# Binding a surface of mixed charge on a Xanthomonas DUF4431 protein

A surface that mixes acids, bases and exposed rings poses a problem of matching: a binder must cover the nonpolar patches while giving nearby charges either a partner or access to water. The target here, a DUF4431 domain-containing protein from Xanthomonas, presents such a surface to a 93-residue minibinder. All structures and outcomes described come from computation rather than experiment.

Target sequence: MLRHFAFLLPLLLAASSAANAQCLPGQPEVVRLTGVLERVTFAGPPNYESVQDGDEAETYFVLRLPAQVCVRDDDQGVVSAASLQLLLEPGQYDLFRPQLGKRITLPGELWPAETGHHHTPLMFTPARGKTG

Starting binder sequence: QTAEEERKEFVAILNRQLKKLKAAKEKTPEIQEKIKDIENALKDPDPPLKALKNFMGPGAGGEPPSKSSSEAAAEGDKNMPDYIRKLVLRFLQ

Computed backbone of the complex, before any changes:
């Protein structure tokens, strides 16, 4: 009675995910993103390094995502972030301030950081919503 | 940072956006309007930049310090196209 059997290893189907196919569209496409709204103070001009060392404090609202997202940009390649500094009009800060600390969903446009004022690798501009 | 350096940086933002809009596969009426607005701003970029800076005052980027400041800033230049206003805010913030 033969008890030496070939290990029939089941065929491992390696389902390769195309990681590049998982990026979100950037500007001008609108996406809907869900995250926790936070108020964050960053170091601003002239050196963008330290408020304690004399740089200006810059305070923005940030959408903290549950996972990293990416955008493929023609100029900068693949850009990834897990937190998105929001580009808000001054009046929008008043609208969103009651939502600080809460999980919210915003429609808007993703774009790569361009200046020292942009403190996350990807920025998010909320789409113009309906009045009311 | 000089006014000339600021203007050059703003123009660079306008040109990058224009390139992206012109590369769009679908030229919706909204995209065509944005292209026209950028092309008009590129002819004379100083007025939209100065108008928003003057109206908002120092510390134009970021969260406004008070509710009355945010209400005054929200009034802005009503003749400026909304898309150009957003691009100026993008530069200032």
């Amino acid at each position: 009675m033969l008890r030496h059997f070939a290990f029939l290893l089941p065929l491992l189907l390696a389902a390769s995910s195309a990681a590049n196919a998982q990026c979100l569209p950037g500007q001008p496409e609108v996406v809907r993103l869900t995250g926790v709204l936070e108020r964050v103070t960053f170091a601003g001009p002239p050196n963008y390094e330290s408020v304690q060392d004399g740089d200006e404090a810059e305070t923005y609202f940030v959408l903290r995502l549950p996972a990293q997202v990416c955008v493929r940009d023609d100029d900068q390649g693949v850009v990834s972030a897990a937190s998105l500094q929001l580009l808000l009009e001054p009046g929008q800060y008043d609208l969103f301030r009651p939502q600080l600390g809460k999980r919210i969903t915003l429609p808007g446009e993703l774009w790569p950081a361009e200046t020292g004022h942009h403190h996350t690798p990807l920025m998010f501009t909320p789409a113009r919503g309906k009045t009311g | 940072q000089t006014a000339e350096e600021e203007r050059k940086e703003f123009v660079a933002i306008l040109n990058r956006q224009l390139k992206k809009l012109k590369a769009a596969k679908e030229k919706t009426p909204e995209i065509q309007e944005k292209i026209k607005d950028i092309e008009n701003a590129l002819k004379d970029p100083d007025p939209p930049l100065k108008a928003l800076k003057n109206f908002m005052g120092p510390g134009a980027g970021g969260e406004p310090p008070s509710k009355s400041s945010s209400e005054a800033a929200a009034e802005g230049d009503k003749n400026m196209p909304d898309y150009i206003r957003k691009l100026v805010l993008r530069f200032l913030q």

At the start, Arg16 and Lys20 on binder helix 1 pair with target Glu114 and Asp73. A binder loop sets Glu63 beside target Arg39 and Arg97, helix 4 rests on target Pro90, and helix 5 lays Arg90 against target Leu87 and Trp111. Each variant is made from, and compared with, the best design so far, called the incumbent.

## The binding loop and its neighbouring helices

The first variant has tyrosine in place of Gly61 and threonine in place of Ser70, and predicted affinity falls. Loop residue Gly61 only grazes target Tyr60, while Ser70 on helix 4 meets target Pro90 and hydrogen-bonds to Asp94. The variant cannot be reliably positioned, so crowding or lost loop flexibility remains conjecture.

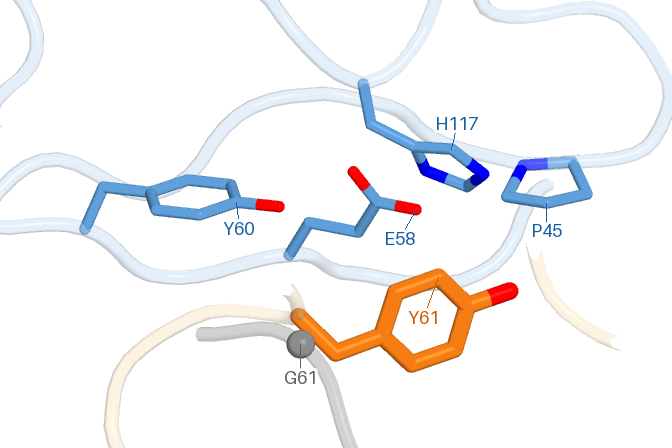
Tyrosine in place of Gly61, with the old residue gray, the new one orange, and target Pro45, Glu58, Tyr60 and His117 blue. The close-ups each come from a single predicted structure, whose polar contacts are dashed; the text goes by what most predictions agree on, which may be fewer bonds.

With alanine in place of Lys20 and methionine in place of both Phe91 and Leu92, predicted affinity holds steady. The helix 1 salt bridge to target Asp73 disappears, suggesting that it is dispensable. Both helix 5 positions brush target His117 before and after.

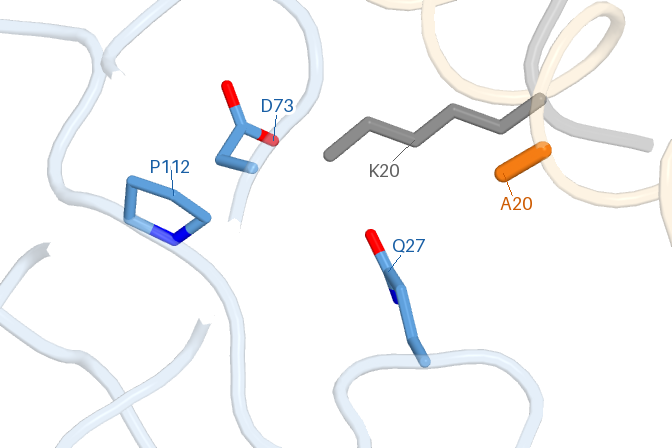
Alanine in place of Lys20, with target Gln27, Asp73 and Pro112.

Leucine in place of Arg16, phenylalanine in place of Leu21 and aspartate in place of Glu63 make predicted affinity fall sharply. In the incumbent, Arg16 pairs with target Glu114 and Leu21 has no regular partner. Glu63 bridges target Arg39 and Arg97, lies against Phe61 and Tyr93, and bonds backbone to backbone with Thr59. The shorter aspartate may not span this site, but no dependable pose emerges to show it.

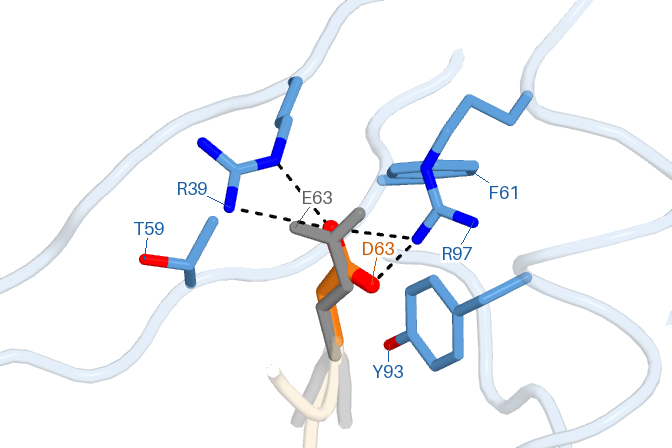
Aspartate in place of Glu63, with target Arg39, Thr59, Phe61, Tyr93 and Arg97.

With lysine in place of both Pro47 in helix 3 and Pro65 in the loop, predicted affinity rises. Neither position engages the target consistently before or after, so contacts do not explain the gain. This variant becomes the incumbent, carrying both lysines forward.

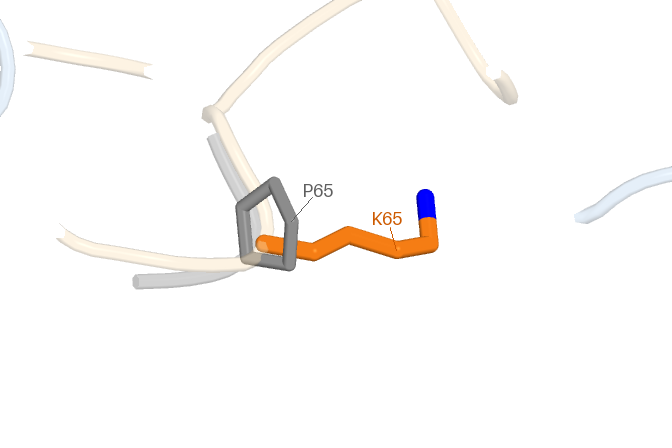
Lysine in place of Pro65, with no target residue near enough to draw.

## Helix 5 and the surface around target Glu89 and Pro90

Tyrosine in place of Arg85 and histidine in place of Phe91 leave predicted affinity about level. Position 85 trades a salt bridge with target Glu89 for packing against it, and no longer holds a like charge near target Arg128. These effects may offset each other. Position 91 stays peripheral, and binder Lys19 gains a salt bridge to target Asp75.

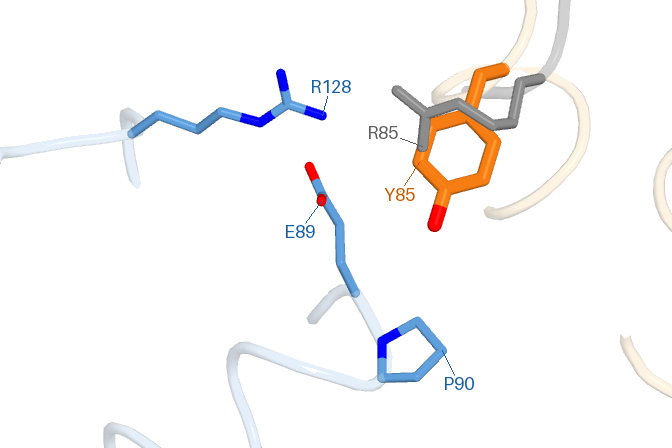
Tyrosine in place of Arg85, with target Glu89, Pro90 and Arg128.

Given glutamine in place of Glu63 and tyrosine in place of Leu89, predicted affinity falls. The neutral amide touches target Tyr93 and hydrogen-bonds to Arg97, but the salt bridges and the backbone bond to Thr59 are gone. Binder Tyr89 reaches target Pro90 as well as Glu89, while binder Ser70 and Ala73 lose their contacts. The missing charge is a plausible cause, though it is not isolated.

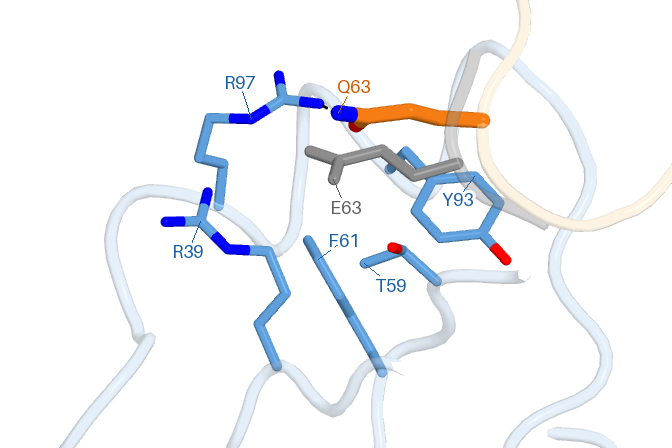
Glutamine in place of Glu63, with target Arg39, Thr59, Phe61, Tyr93 and Arg97.

The next variant has glutamine in place of Lys34 and serine in place of both Asp44 and Asp77; predicted affinity scarcely moves. These positions, in helix 2, a loop and helix 4, make no lasting target contact in either design. Binder Ser70 loses its hydrogen bonds to target Pro90 and Asp94 without evident cost.

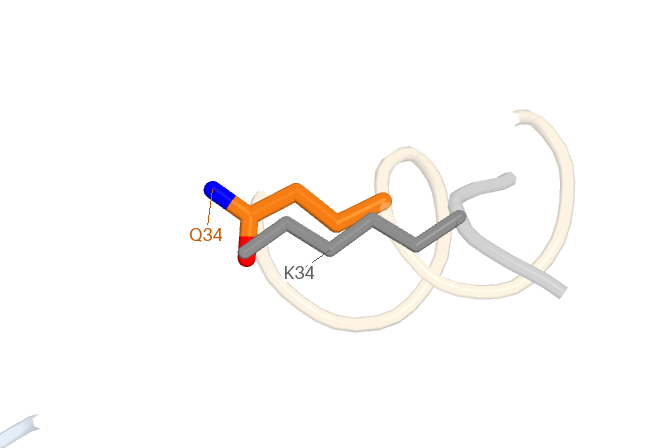
Glutamine in place of Lys34, with no target residue within drawing range.

## Target Glu114 and the Arg39–Arg97 site

With phenylalanine in place of Glu63 and lysine in place of Arg90, predicted affinity falls. Phe63 finds no stable partner, and the binder shifts, parting its Pro64 from target Pro90 and Tyr93 and its Arg16 from target Glu114. On helix 5, Lys90 preserves most of arginine's contacts, including the salt bridge to target Glu114, but loses Leu87. The greater disruption is in the loop.

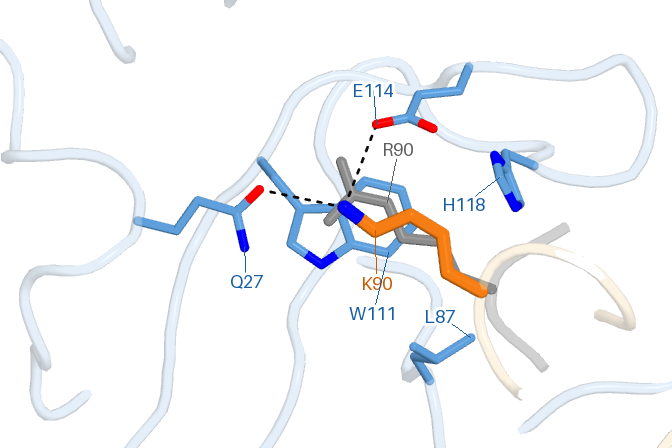
Lysine in place of Arg90, with target Gln27, Leu87, Trp111, Glu114 and His118.

Another variant combines glutamate in place of Arg16, histidine in place of Ser70 and lysine in place of Arg90. Predicted affinity falls. The charge reversal at 16 removes a salt bridge to target Glu114, while His70 retains a hydrogen bond to target Asp94. Lys90 holds target Trp111 and Glu114 but releases Gln27, Leu87 and His118. Arginine's broad, flat guanidinium group may serve this mixed patch better than an amine.

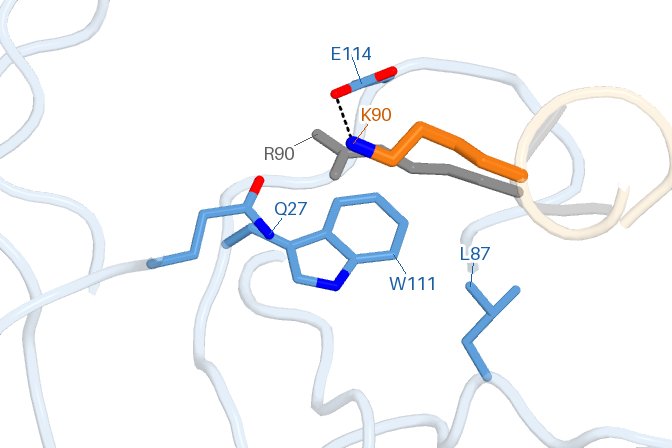
Lysine in place of Arg90, with target Gln27, Leu87, Trp111 and Glu114.

Proline in place of Ser70 and lysine in place of Glu75, both on helix 4, leave predicted affinity essentially unchanged. Proline gives up the hydrogen bonds to target Pro90 and Asp94, and position 75 stays out of contact. Those bonds again seem to contribute little, perhaps because water can replace them.

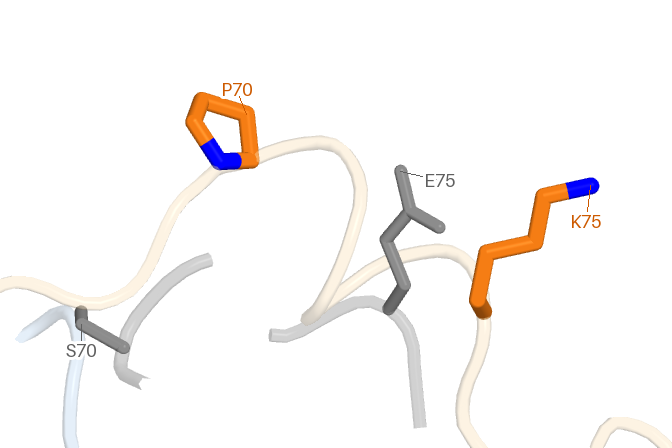
Proline in place of Ser70 and lysine in place of Glu75, with the old binder overlaid on the new pose and no target residue close enough to show.

With arginine in place of Gln17 and isoleucine in place of Glu63, predicted affinity falls. Position 17 on helix 1 skims target Glu114 either way. The branched, uncharged Ile63 merely grazes target Arg97, and the binder shifts, losing its Arg16 and Pro64 contacts. New contacts from binder Met56, Pro58 and Gly59 apparently fail to compensate.

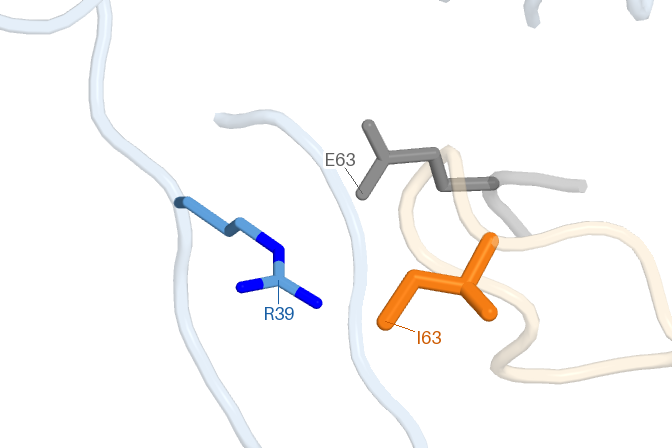
Isoleucine in place of Glu63, with target Arg39 and the old binder overlaid on the new pose.

## Across the interface, from helix 1 to helix 5

Phenylalanine in place of Ile13, methionine in place of Leu21 and serine in place of Asp77 make predicted affinity rise sharply. On helix 1, Met21 settles against target Pro28, which leucine does not engage; a flexible nonpolar chain plausibly suits that ring. Phe13 remains marginal and Ser77 has no partner.

The binder also shifts. Its Lys34 pairs with target Glu109, its Tyr83 hydrogen-bonds to target Gln27, and its Ser70 rests on target Pro90. Links from binder Arg16, Ser70 and Asp82 to target Glu114, Asp94 and Arg128, respectively, are lost. No single mutation can claim the gain, and all three pass into the new incumbent.

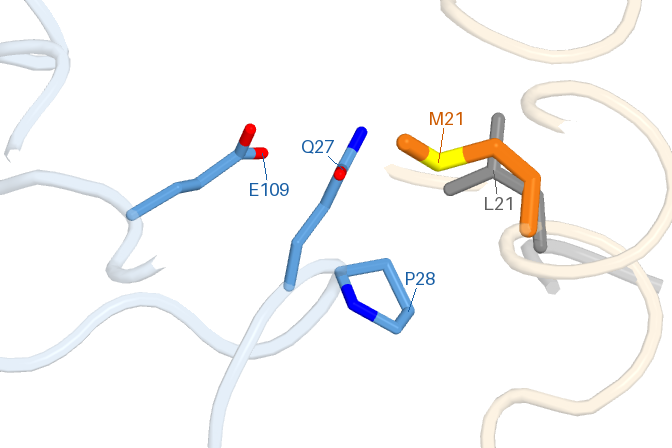
Methionine in place of Leu21, with target Gln27, Pro28 and Glu109 and the old binder overlaid on the new pose.

With phenylalanine in place of Glu63, methionine in place of Ala73 and lysine in place of Leu89, predicted affinity falls steeply. These mutations remove the acid serving the target arginines, add bulk against target Pro90, and put a charge where leucine covers target Leu87 and Glu89. Any could contribute, and the variant's placement is too uncertain to distinguish them.

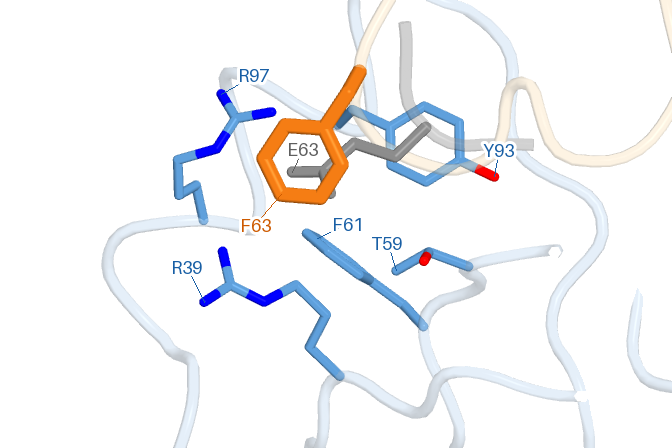
Phenylalanine in place of Glu63, with target Arg39, Thr59, Phe61, Tyr93 and Arg97.

Serine in place of Glu9, leucine in place of Met21 and glutamine in place of Lys34 bring a large fall in predicted affinity. Position 9 is out of contact, but the other mutations remove the packing on target Pro28 and the salt bridge to Glu109. Binder Gln17 and Tyr83 also lose hydrogen bonds. Gln34 is tolerated in the earlier pose, where Lys34 has no partner, so any cost it carries here probably depends on the new arrangement.

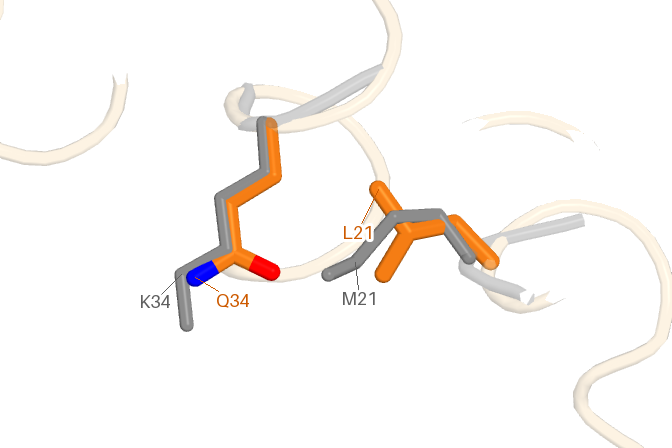
Leucine in place of Met21 and glutamine in place of Lys34, with the old binder overlaid on the new pose and no target residue close enough to show.

Given glutamine in place of Met56 and phenylalanine in place of Leu89, predicted affinity stays much the same. Loop position 56 remains unengaged, while Phe89 keeps target Glu89 and exchanges Leu87 for Pro90. New salt bridges from binder Asp82 and Lys86 to target Arg128 and Glu89 bring no evident net benefit.

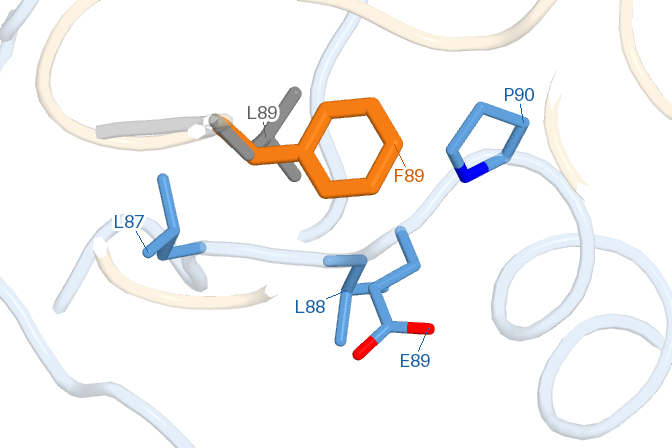
Phenylalanine in place of Leu89, with target Leu87, Leu88, Glu89 and Pro90.

With serine in place of Lys20, glutamine in place of Ala24 and phenylalanine in place of Glu63, predicted affinity falls a long way. Positions 20 and 24 lose only glancing contacts around target Pro28. Phe63 does lie against target Arg39, Thr59, Phe61 and Tyr93 here, but lacks glutamate's salt bridges and backbone bond, and the shifted pose separates binder Tyr83 from target Gln27 and Glu109. Packing alone appears insufficient at 63.

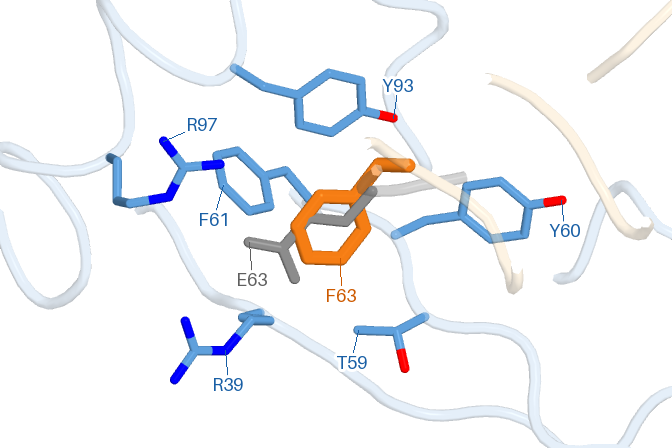
Phenylalanine in place of Glu63, with target Arg39, Thr59, Tyr60, Phe61, Tyr93 and Arg97.

## The assembled interface

The best design overall carries Phe13, Met21, Lys47, Lys65 and Ser77. Its predicted affinity is far above that of the start, and its interface is modelled with confidence.

Final binder sequence: QTAEEERKEFVAFLNRQLKKMKAAKEKTPEIQEKIKDIENALKDPDKPLKALKNFMGPGAGGEPKSKSSSEAAAEGSKNMPDYIRKLVLRFLQ

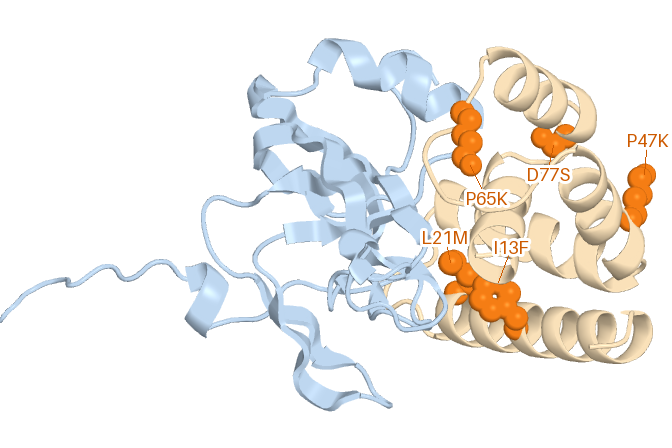
The final complex, with the target pale blue, the binder pale orange and the side chains that differ from the start as orange spheres.

The predictions favor glutamate at binder position 63, where it pairs with target Arg39 and Arg97 while lying against Thr59, Phe61 and Tyr93. Every variant with a shorter, neutral or hydrophobic replacement fares worse, although each carries other mutations. With the same caveat, they favor arginine over lysine at binder position 90, facing target Gln27, Leu87, Trp111 and Glu114.

They also favor, as a group, binder Met21 on target Pro28, a positive Lys34 opposite target Glu109, and hydrogen bonds from binder Gln17 and Tyr83 to target Gln27. Compact binder residues at 64, 70 and 73 cover target Pro90, while positions 70, 85, 89 and 91 tolerate some substitution. What the predictions discourage is giving up the loop's acid for hydrophobic bulk, disturbing the group around Met21 and Lys34, or assuming that every added salt bridge helps.